# Changing a minibinder against holo-[acyl-carrier-protein] synthase

The target is holo-[acyl-carrier-protein] synthase from a Gammaproteobacteria bacterium.

Target sequence: MIKGIGIDLIDNSRIQVLHEKYGQVFAQKILSEAEIIEFKKSRSPISYLAKHFASKEALSKALGTGLYRRGIFPANLTVDHDDAGKPFFIKNDSLLEVLKSISASNIFLSISDTNSHSTAMVLVE

Starting binder: SNLPDPEAKAKAKALIKEGDLLGFINLDPPYEEVTDLALKASRLVEQGRYNEAVDAAEEAHRKYEELQ

Backbone model:
């Protein structure tokens, strides 16, 4: 049974402005420590930031929490990829607690982008 | 703000944690200015410009409250 769905669409140029202005201060607010390590190696830093932020916004909408509640904030969330390159959220203690509170156990994530925009969709069941 | 550095640093960090500014990123138009001020405050703390960080964080809180 689907318990929630969230979608987010981000204009990459708005990420670019903040990245140019604030650099690592901006990245550290939206990326976990594990993601920062990956981000520093990325050939496409704006795309990396935009896709990860869109994913986390979509997750917060699907959970119904909004960001910055119950440990659900961007720097406390990690998006990783499986062997096939499929993105997924690491289920940390905060996510497990929120999922349990809405009688859900699974999170599905899909990400797509163009040069100008990044979007993510999250389904929770 | 015109506090000695240890007091300014502590106040800036407290203000950044207050009201969820520590990780506040909201790109929706009414909140973009709050996001910018929160990022500015964090950068000023990293640069050791603590009284300026207090001022930016206080302004972020004022702008956020105007939107509630």
């Amino acid at each position: 049974m689907i318990k929630g769905i969230g979608i987010d669409l981000i204009d990459n140029s708005r990420i670019q402005v903040l990245h140019e202005k604030y650099g690592q201060v901006f990245a550290q607010k939206i990326l976990s420590e594990a993601e920062i390590i990956e981000f520093k190696k990325s050939r496409s830093p704006i795309s990396y930031l935009a896709k990860h932020f869109a994913s986390k916004e979509a997750l917060s909408k699907a959970l119904g929490t909004g960001l910055y509640r119950r440990g659900i904030f961007p720097a406390n969330l990690t998006v990783d990829h499986d062997d096939a390159g499929k993105p997924f959220f690491i289920k940390n203690d905060s996510l497990l607690e929120v999922l349990k509170s809405i009688s859900a156990s699974n999170i599905f994530l899909s990400i797509s982008d163009t040069n100008s925009h990044s979007t993510a969709m999250v389904l929770v069941e | 703000s015109n506090l000695p550095d240890p007091e300014a640093k502590a106040k800036a960090k407290a203000l950044i944690k207050e009201g969820d500014l520590l990780g506040f990123i909201n790109l929706d138009p009414p909140y973009e200015e709050v996001t910018d001020l929160a990022l500015k405050a964090s950068r000023l703390v990293e640069q050791g410009r603590y009284n300026e960080a207090v001022d930016a964080a206080e302004e972020a809180h004022r702008k956020y409250e105007e939107l509630q």

All structures and effects described here come from computation, and none was measured by experiment.

## Step 1: Leu27 to Met, Asp36 to Phe, Glu46 to Leu

With these changes, the binder ranks far worse than the starting design. In the loop, Leu27 rests against target Ile15 and Phe53, whereas Met shifts to target Arg14 and Leu18. On the second helix, Asp36 forms a salt bridge with target Lys21 and hydrogen bonds with target Tyr22, all of which Phe gives up. Position 46 only grazes the target either way, so the other changes are likelier causes. The starting sequence remains the working design.

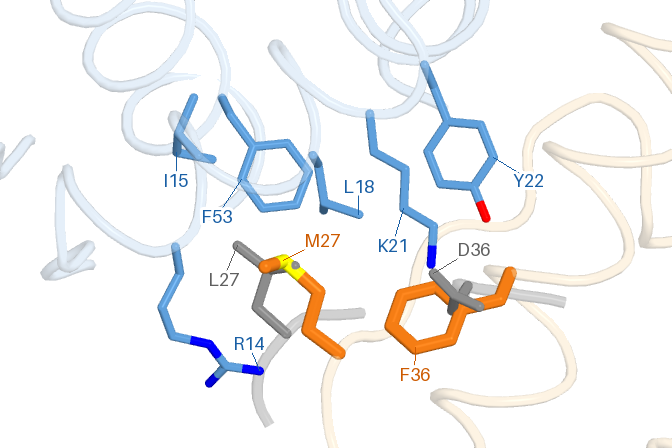
Leu27 to Met and Asp36 to Phe near target Ile15, Lys21, Tyr22 and Phe53, with old side chains gray, new ones orange and target residues blue. Dashes in these pictures mark polar contacts in a single prediction; the text counts only contacts that most of the models share.

## Step 2: Leu22 to Asp, Asp36 to Phe, Arg43 to Ile

This combination is predicted to destabilize the complex severely and is dropped. No reliable binding mode emerges, so only the original contacts offer clues. Leu22, on the first helix, bonds through its backbone to target Lys29. On the second helix, Arg43 lies against target Tyr22 and hydrogen bonds to the backbone of target Lys21. Neither Ile43 nor Phe36 has a side chain able to replace the polar contacts there.

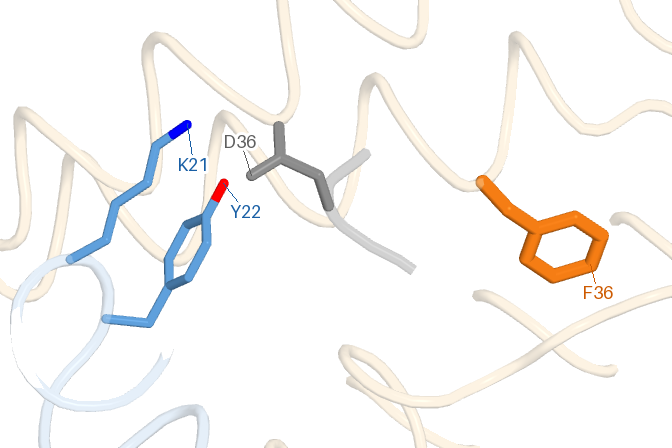
Asp36 to Phe beside target Lys21 and Tyr22, with the variant overlaid on the earlier pose.

## Step 3: Ile25 to Gly, Asp36 to Glu

The pair leaves the ranking essentially unchanged and is not kept. Loop residue Ile25 nestles among target Phe26, Lys29, Ile30 and Phe53, while Gly retains only the backbone hydrogen bond to target Tyr68. Glu36 preserves the acid's links to target Lys21 and Tyr22. A new salt bridge from binder Asp20 to target Lys29 may offset the lost packing.

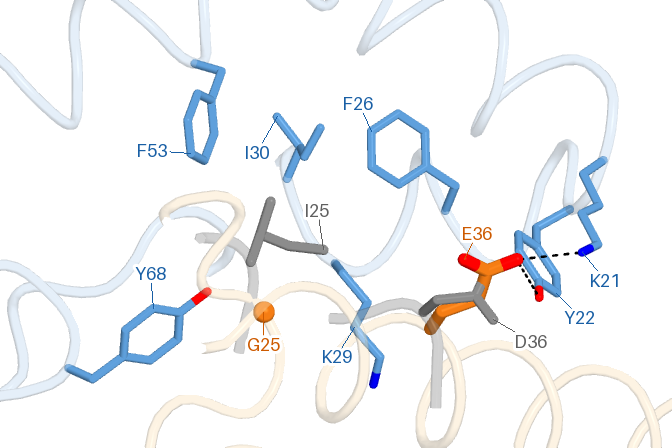
Ile25 to Gly and Asp36 to Glu, with target Lys21, Tyr22, Phe26, Lys29, Ile30 and Phe53.

## Step 4: Asp36 to Gln, Leu39 to Phe

Together these are computed to be highly unfavorable, and the working design stands. The variant has no dependable placement on the target. Gln lacks the charge that pairs Asp36 with target Lys21. Leu39, also on the second helix, sits among target Leu18, Tyr22, Val25, Phe26 and Lys29, where a rigid ring may fit poorly.

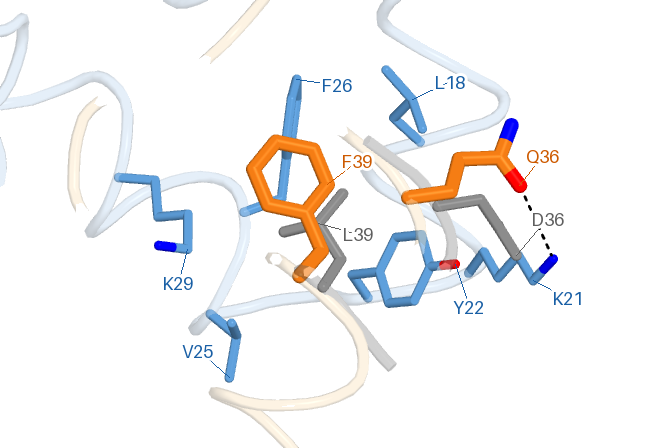
Leu39 to Phe and Asp36 to Gln among target Leu18, Lys21, Tyr22, Val25 and Phe26.

## Step 5: Asp36 to Glu, Leu39 to Phe, Arg43 to Met

These changes are expected to reduce affinity and are set aside. Glu36 again holds target Lys21 and Tyr22, but Phe39 loses touch with target Val25. Met43 covers target Tyr22 and Val25 without arginine's hydrogen bond, and binder Glu32 loses its salt bridge to target Arg14. Since Glu36 appears tolerated in step 3, suspicion falls on Phe39 or Met43.

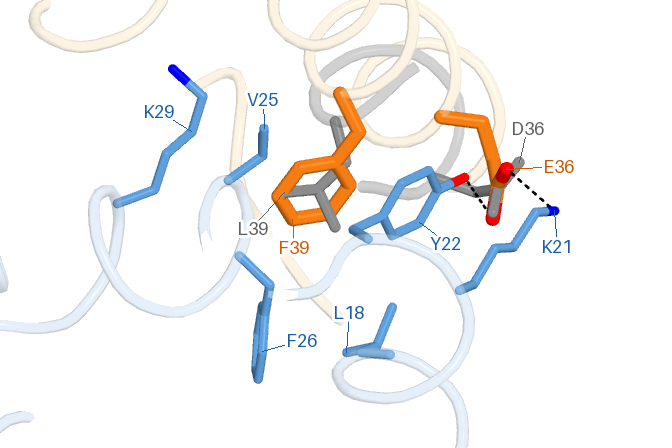
Leu39 to Phe and Asp36 to Glu, with target Leu18, Lys21, Tyr22, Val25 and Phe26.

## Step 6: Glu32 to Tyr, Leu44 to Ala

This pair ranks better and becomes the working design. On the second helix, Tyr32 trades the glutamate's salt bridge with target Arg14 for a backbone hydrogen bond while still lying against that residue. Binder Leu27 gives up its own bond to the same arginine. Aromatic rings pair well with arginine's flat, charged end, which may explain the gain. Position 44 has no lasting target contact, though an indirect contribution from Ala is possible.

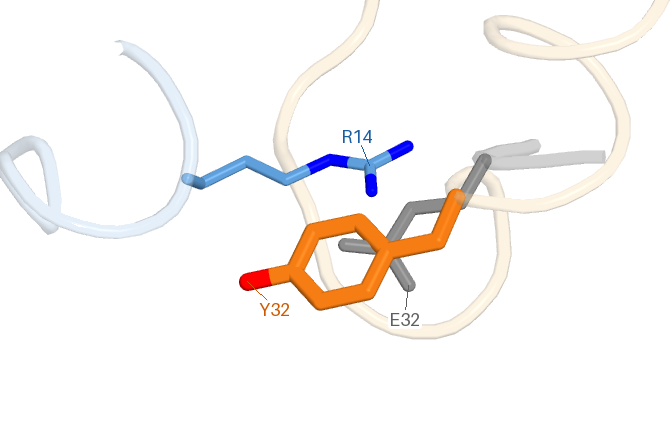
Glu32 to Tyr beside target Arg14.

## Step 7: Leu39 to Gln, Lys40 to Gly

A steep drop in affinity is predicted, with no trustworthy pose, and neither change is retained. Gln would put a polar amide into the largely hydrophobic patch around target Leu18, Val25 and Phe26. Gly removes the side chain that Lys40 rests on target Tyr22 in the starting design, and it may also loosen the second helix.

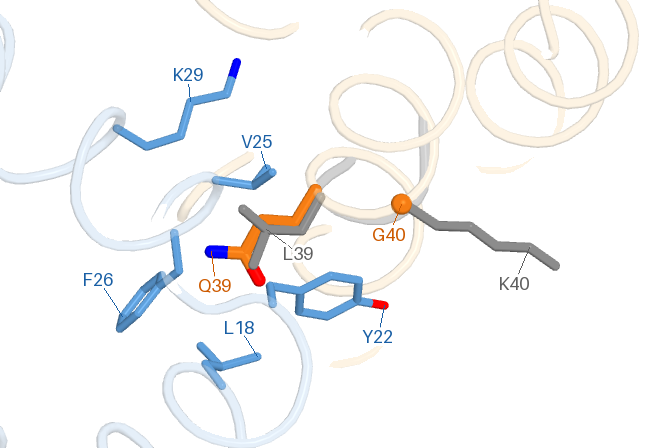
Leu39 to Gln and Lys40 to Gly, overlaid on the earlier pose near target Leu18, Tyr22, Val25 and Phe26.

## Step 8: Leu27 to Tyr, Tyr32 to Trp, Leu39 to Phe

The variant carrying these larger rings ranks far worse and is discarded. Tyr27 extends beyond leucine's partners, target Ile10, Ile15 and Phe53, to reach Arg14, Leu18 and Phe26. However, Trp32 loses the backbone bond to target Arg14, and Phe39 again misses target Val25. Backbone bonds from binder Leu22 and Gly23 also disappear, suggesting that the added bulk shifts the binder.

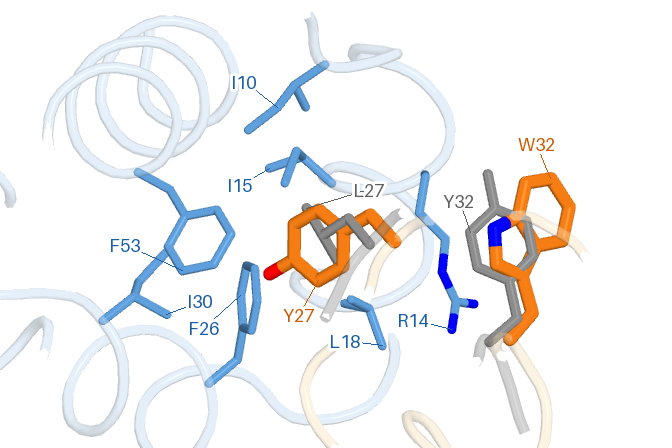
Leu27 to Tyr and Tyr32 to Trp near target Ile10, Arg14, Ile15, Leu18 and Phe53.

## Step 9: Tyr32 to Ser, Ser42 to Ala, Arg43 to Leu

These changes to the second helix are predicted to destabilize the complex greatly, so the working design stays. The modelled placement is too uncertain to read. Ser32 has no ring to lay against target Arg14, Ala42 cannot make serine's hydrogen bond to target Lys29, and Leu43 cannot bond to the backbone of target Lys21. This step alone cannot separate those losses.

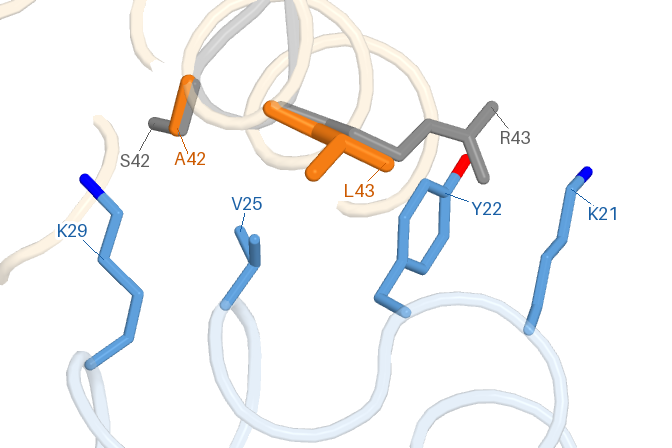
Arg43 to Leu and Ser42 to Ala, overlaid on the earlier pose beside target Lys21, Tyr22, Val25 and Lys29.

## Step 10: Leu22 to Pro, Leu27 to Phe, Asp36 to Pro

The set is computed to be strongly unfavorable and is rejected. Pro22 loses the backbone bond to target Lys29, while Pro36 abandons target Lys21 and only brushes Tyr22. Proline lacks a backbone NH and may distort both helices. Phe27 spreads onto target Arg14, Leu18 and Phe26 but leaves Ile10, and its wider reach does not rescue the combination.

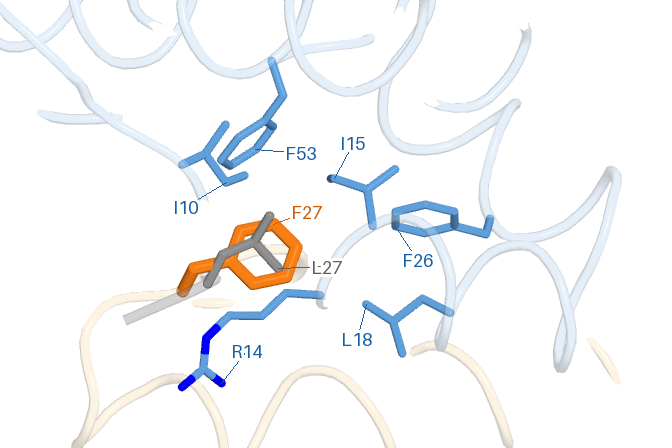
Leu27 to Phe among target Ile10, Arg14, Ile15, Leu18, Phe26 and Phe53.

## Step 11: Ser42 to Ala, Arg43 to Leu

This pair is computed to be roughly neutral and is not adopted. The hydrogen bonds to target Lys29 and Lys21 vanish, but Leu43 lies against target Tyr22 and Val25 as arginine does. Those bonds therefore seem dispensable. The variant differs from that of step 9 only in keeping Tyr32, which points to Tyr32 to Ser as the damaging change there.

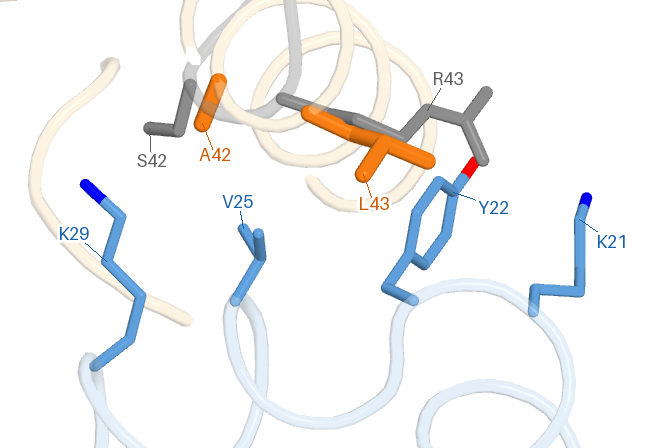
Arg43 to Leu and Ser42 to Ala beside target Lys21, Tyr22, Val25 and Lys29.

## Step 12: Pro4 to Ser, Leu21 to Glu, Ser42 to Ala

These changes are expected to enhance affinity, and all pass into the working design. Position 4, near the binder's N-terminus, makes no persistent target contact. Glu21, on the first helix, comes lightly alongside target Tyr68 and Arg69, whose positive charge may suit it. Ala42 gives up the bond to target Lys29, which now lies against binder Asp20 and forms a salt bridge with it. That exchange may help, although backbone bonds from binder Leu22 and Gly23 are lost and no single change can be credited.

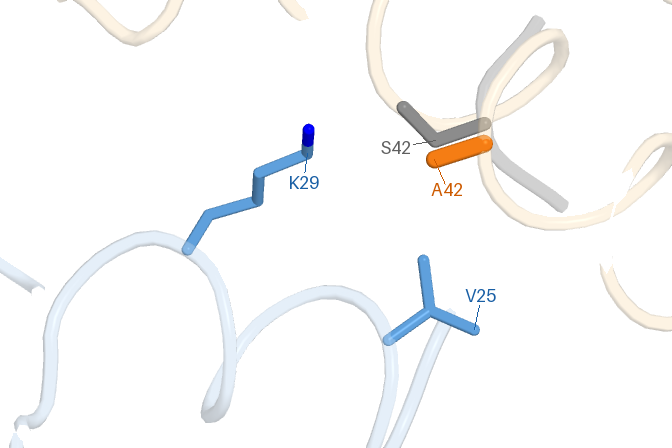
Ser42 to Ala near target Val25 and Lys29.

## Step 13: Ile16 to Ser, Glu21 to Arg, Leu39 to Val

The ranking hardly moves, so the working design is unchanged. Ser16, on the first helix, gains a hydrogen bond to target Lys29, which isoleucine only skims. Arg21 stays peripheral despite the reversed charge. The shorter Val39 no longer reaches target Leu18 but keeps Tyr22, Val25 and Phe26. Small gains and losses may cancel.

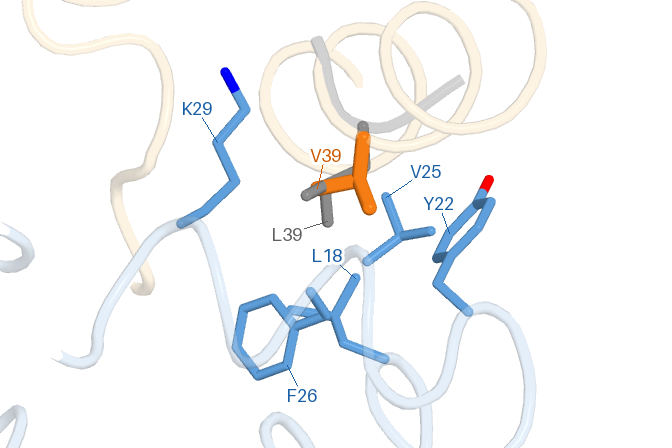
Leu39 to Val among target Leu18, Tyr22, Val25 and Phe26.

## Step 14: Ile16 to Leu, Leu39 to Trp

Here the design ranks far worse, and both changes are dropped. Leu16 loses only a faint contact with target Lys29. Trp39 reaches that lysine but leaves target Leu18. Meanwhile, binder Asp20 and Ile25 stop packing against the lysine, and Asp36 loses a hydrogen bond to target Tyr22 despite gaining a salt bridge to Arg14. The large indole probably displaces its neighbors.

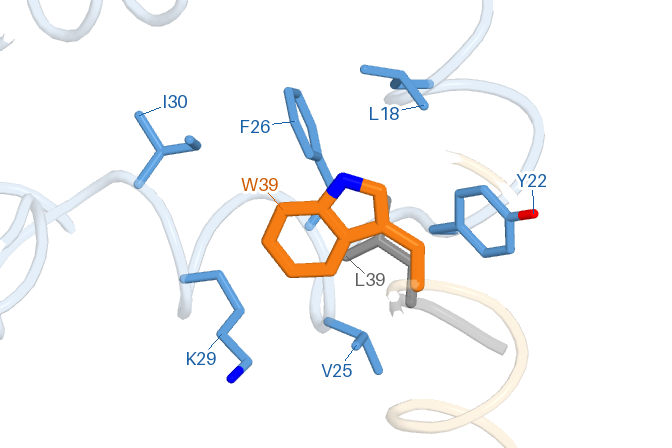
Leu39 to Trp with target Leu18, Tyr22, Val25, Phe26, Lys29 and Ile30.

## Step 15: Tyr32 to Phe, Leu39 to Met

Though conservative, these changes are predicted to destabilize the complex and are not kept. Phe32 still lies against target Arg14 but loses the backbone hydrogen bond. Met39 exchanges contact with target Leu18 for Lys29. Either difference could matter, although Val39 also misses that leucine in step 13 without an overall penalty.

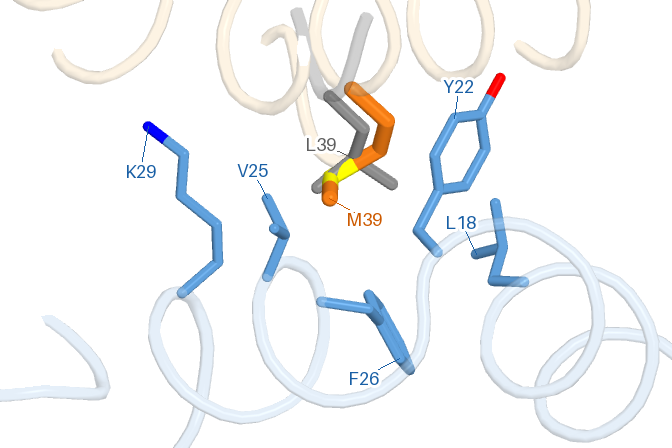
Leu39 to Met near target Leu18, Tyr22, Val25, Phe26 and Lys29.

## Step 16: Ile25 to Met, Leu27 to Ile, Asp36 to Gln

This combination is computed to be unfavorable, leaving the working design in place. In the loop, Met25 adds contact with target Phe26, and Ile27 with target Leu18. Gln36, however, reduces the salt bridge with target Lys21 to a hydrogen bond and keeps only its backbone link to target Tyr22. Losing the charge plausibly outweighs the extra packing.

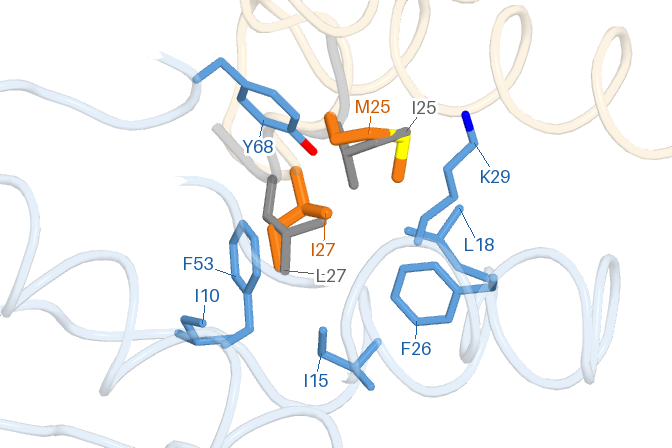
Leu27 to Ile and Ile25 to Met, with target Ile10, Ile15, Leu18, Phe26, Lys29 and Phe53.

## The resulting design

The best design comes from step 12 and carries Pro4 to Ser, Leu21 to Glu, Glu32 to Tyr, Ser42 to Ala and Leu44 to Ala. It ranks far better than the start, and its interface is predicted with confidence.

Final binder: SNLSDPEAKAKAKALIKEGDELGFINLDPPYYEVTDLALKAARAVEQGRYNEAVDAAEEAHRKYEELQ

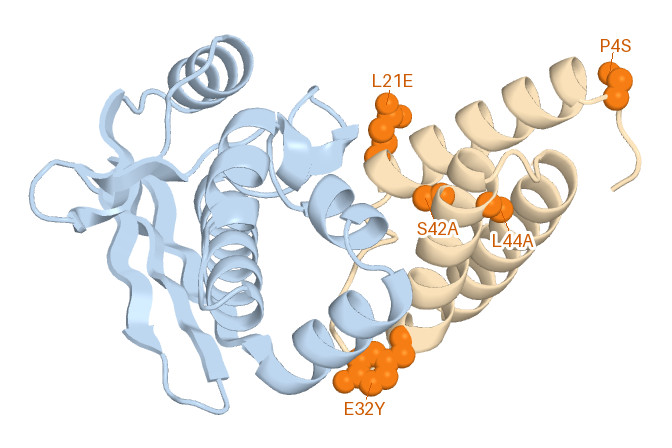
The final complex, with the target pale blue, the binder pale orange and the side chains that differ from the start as orange spheres.

## What the target wants

The predictions favor an interface carried mainly by the binder's second helix. Position 39 suits a compact aliphatic residue, Leu or possibly Val, against target Leu18, Tyr22, Val25 and Phe26. Position 36 suits an acid, Asp or possibly Glu, for target Lys21 and Tyr22. Tyr is preferred at 32, against target Arg14. At 43, Arg or Leu can cover target Tyr22 and Val25.

Outside that helix, the predictions favor Leu27 against target Ile10, Ile15 and Phe53, and Asp20 paired with target Lys29. Binder positions 21, 25 and 42 appear more forgiving.

The changes to avoid are Ser at 32, aromatic or polar residues at 39, uncharged residues at 36, large rings at 27 and prolines within the helices. Most were tried only in combination, so these cautions are inferences.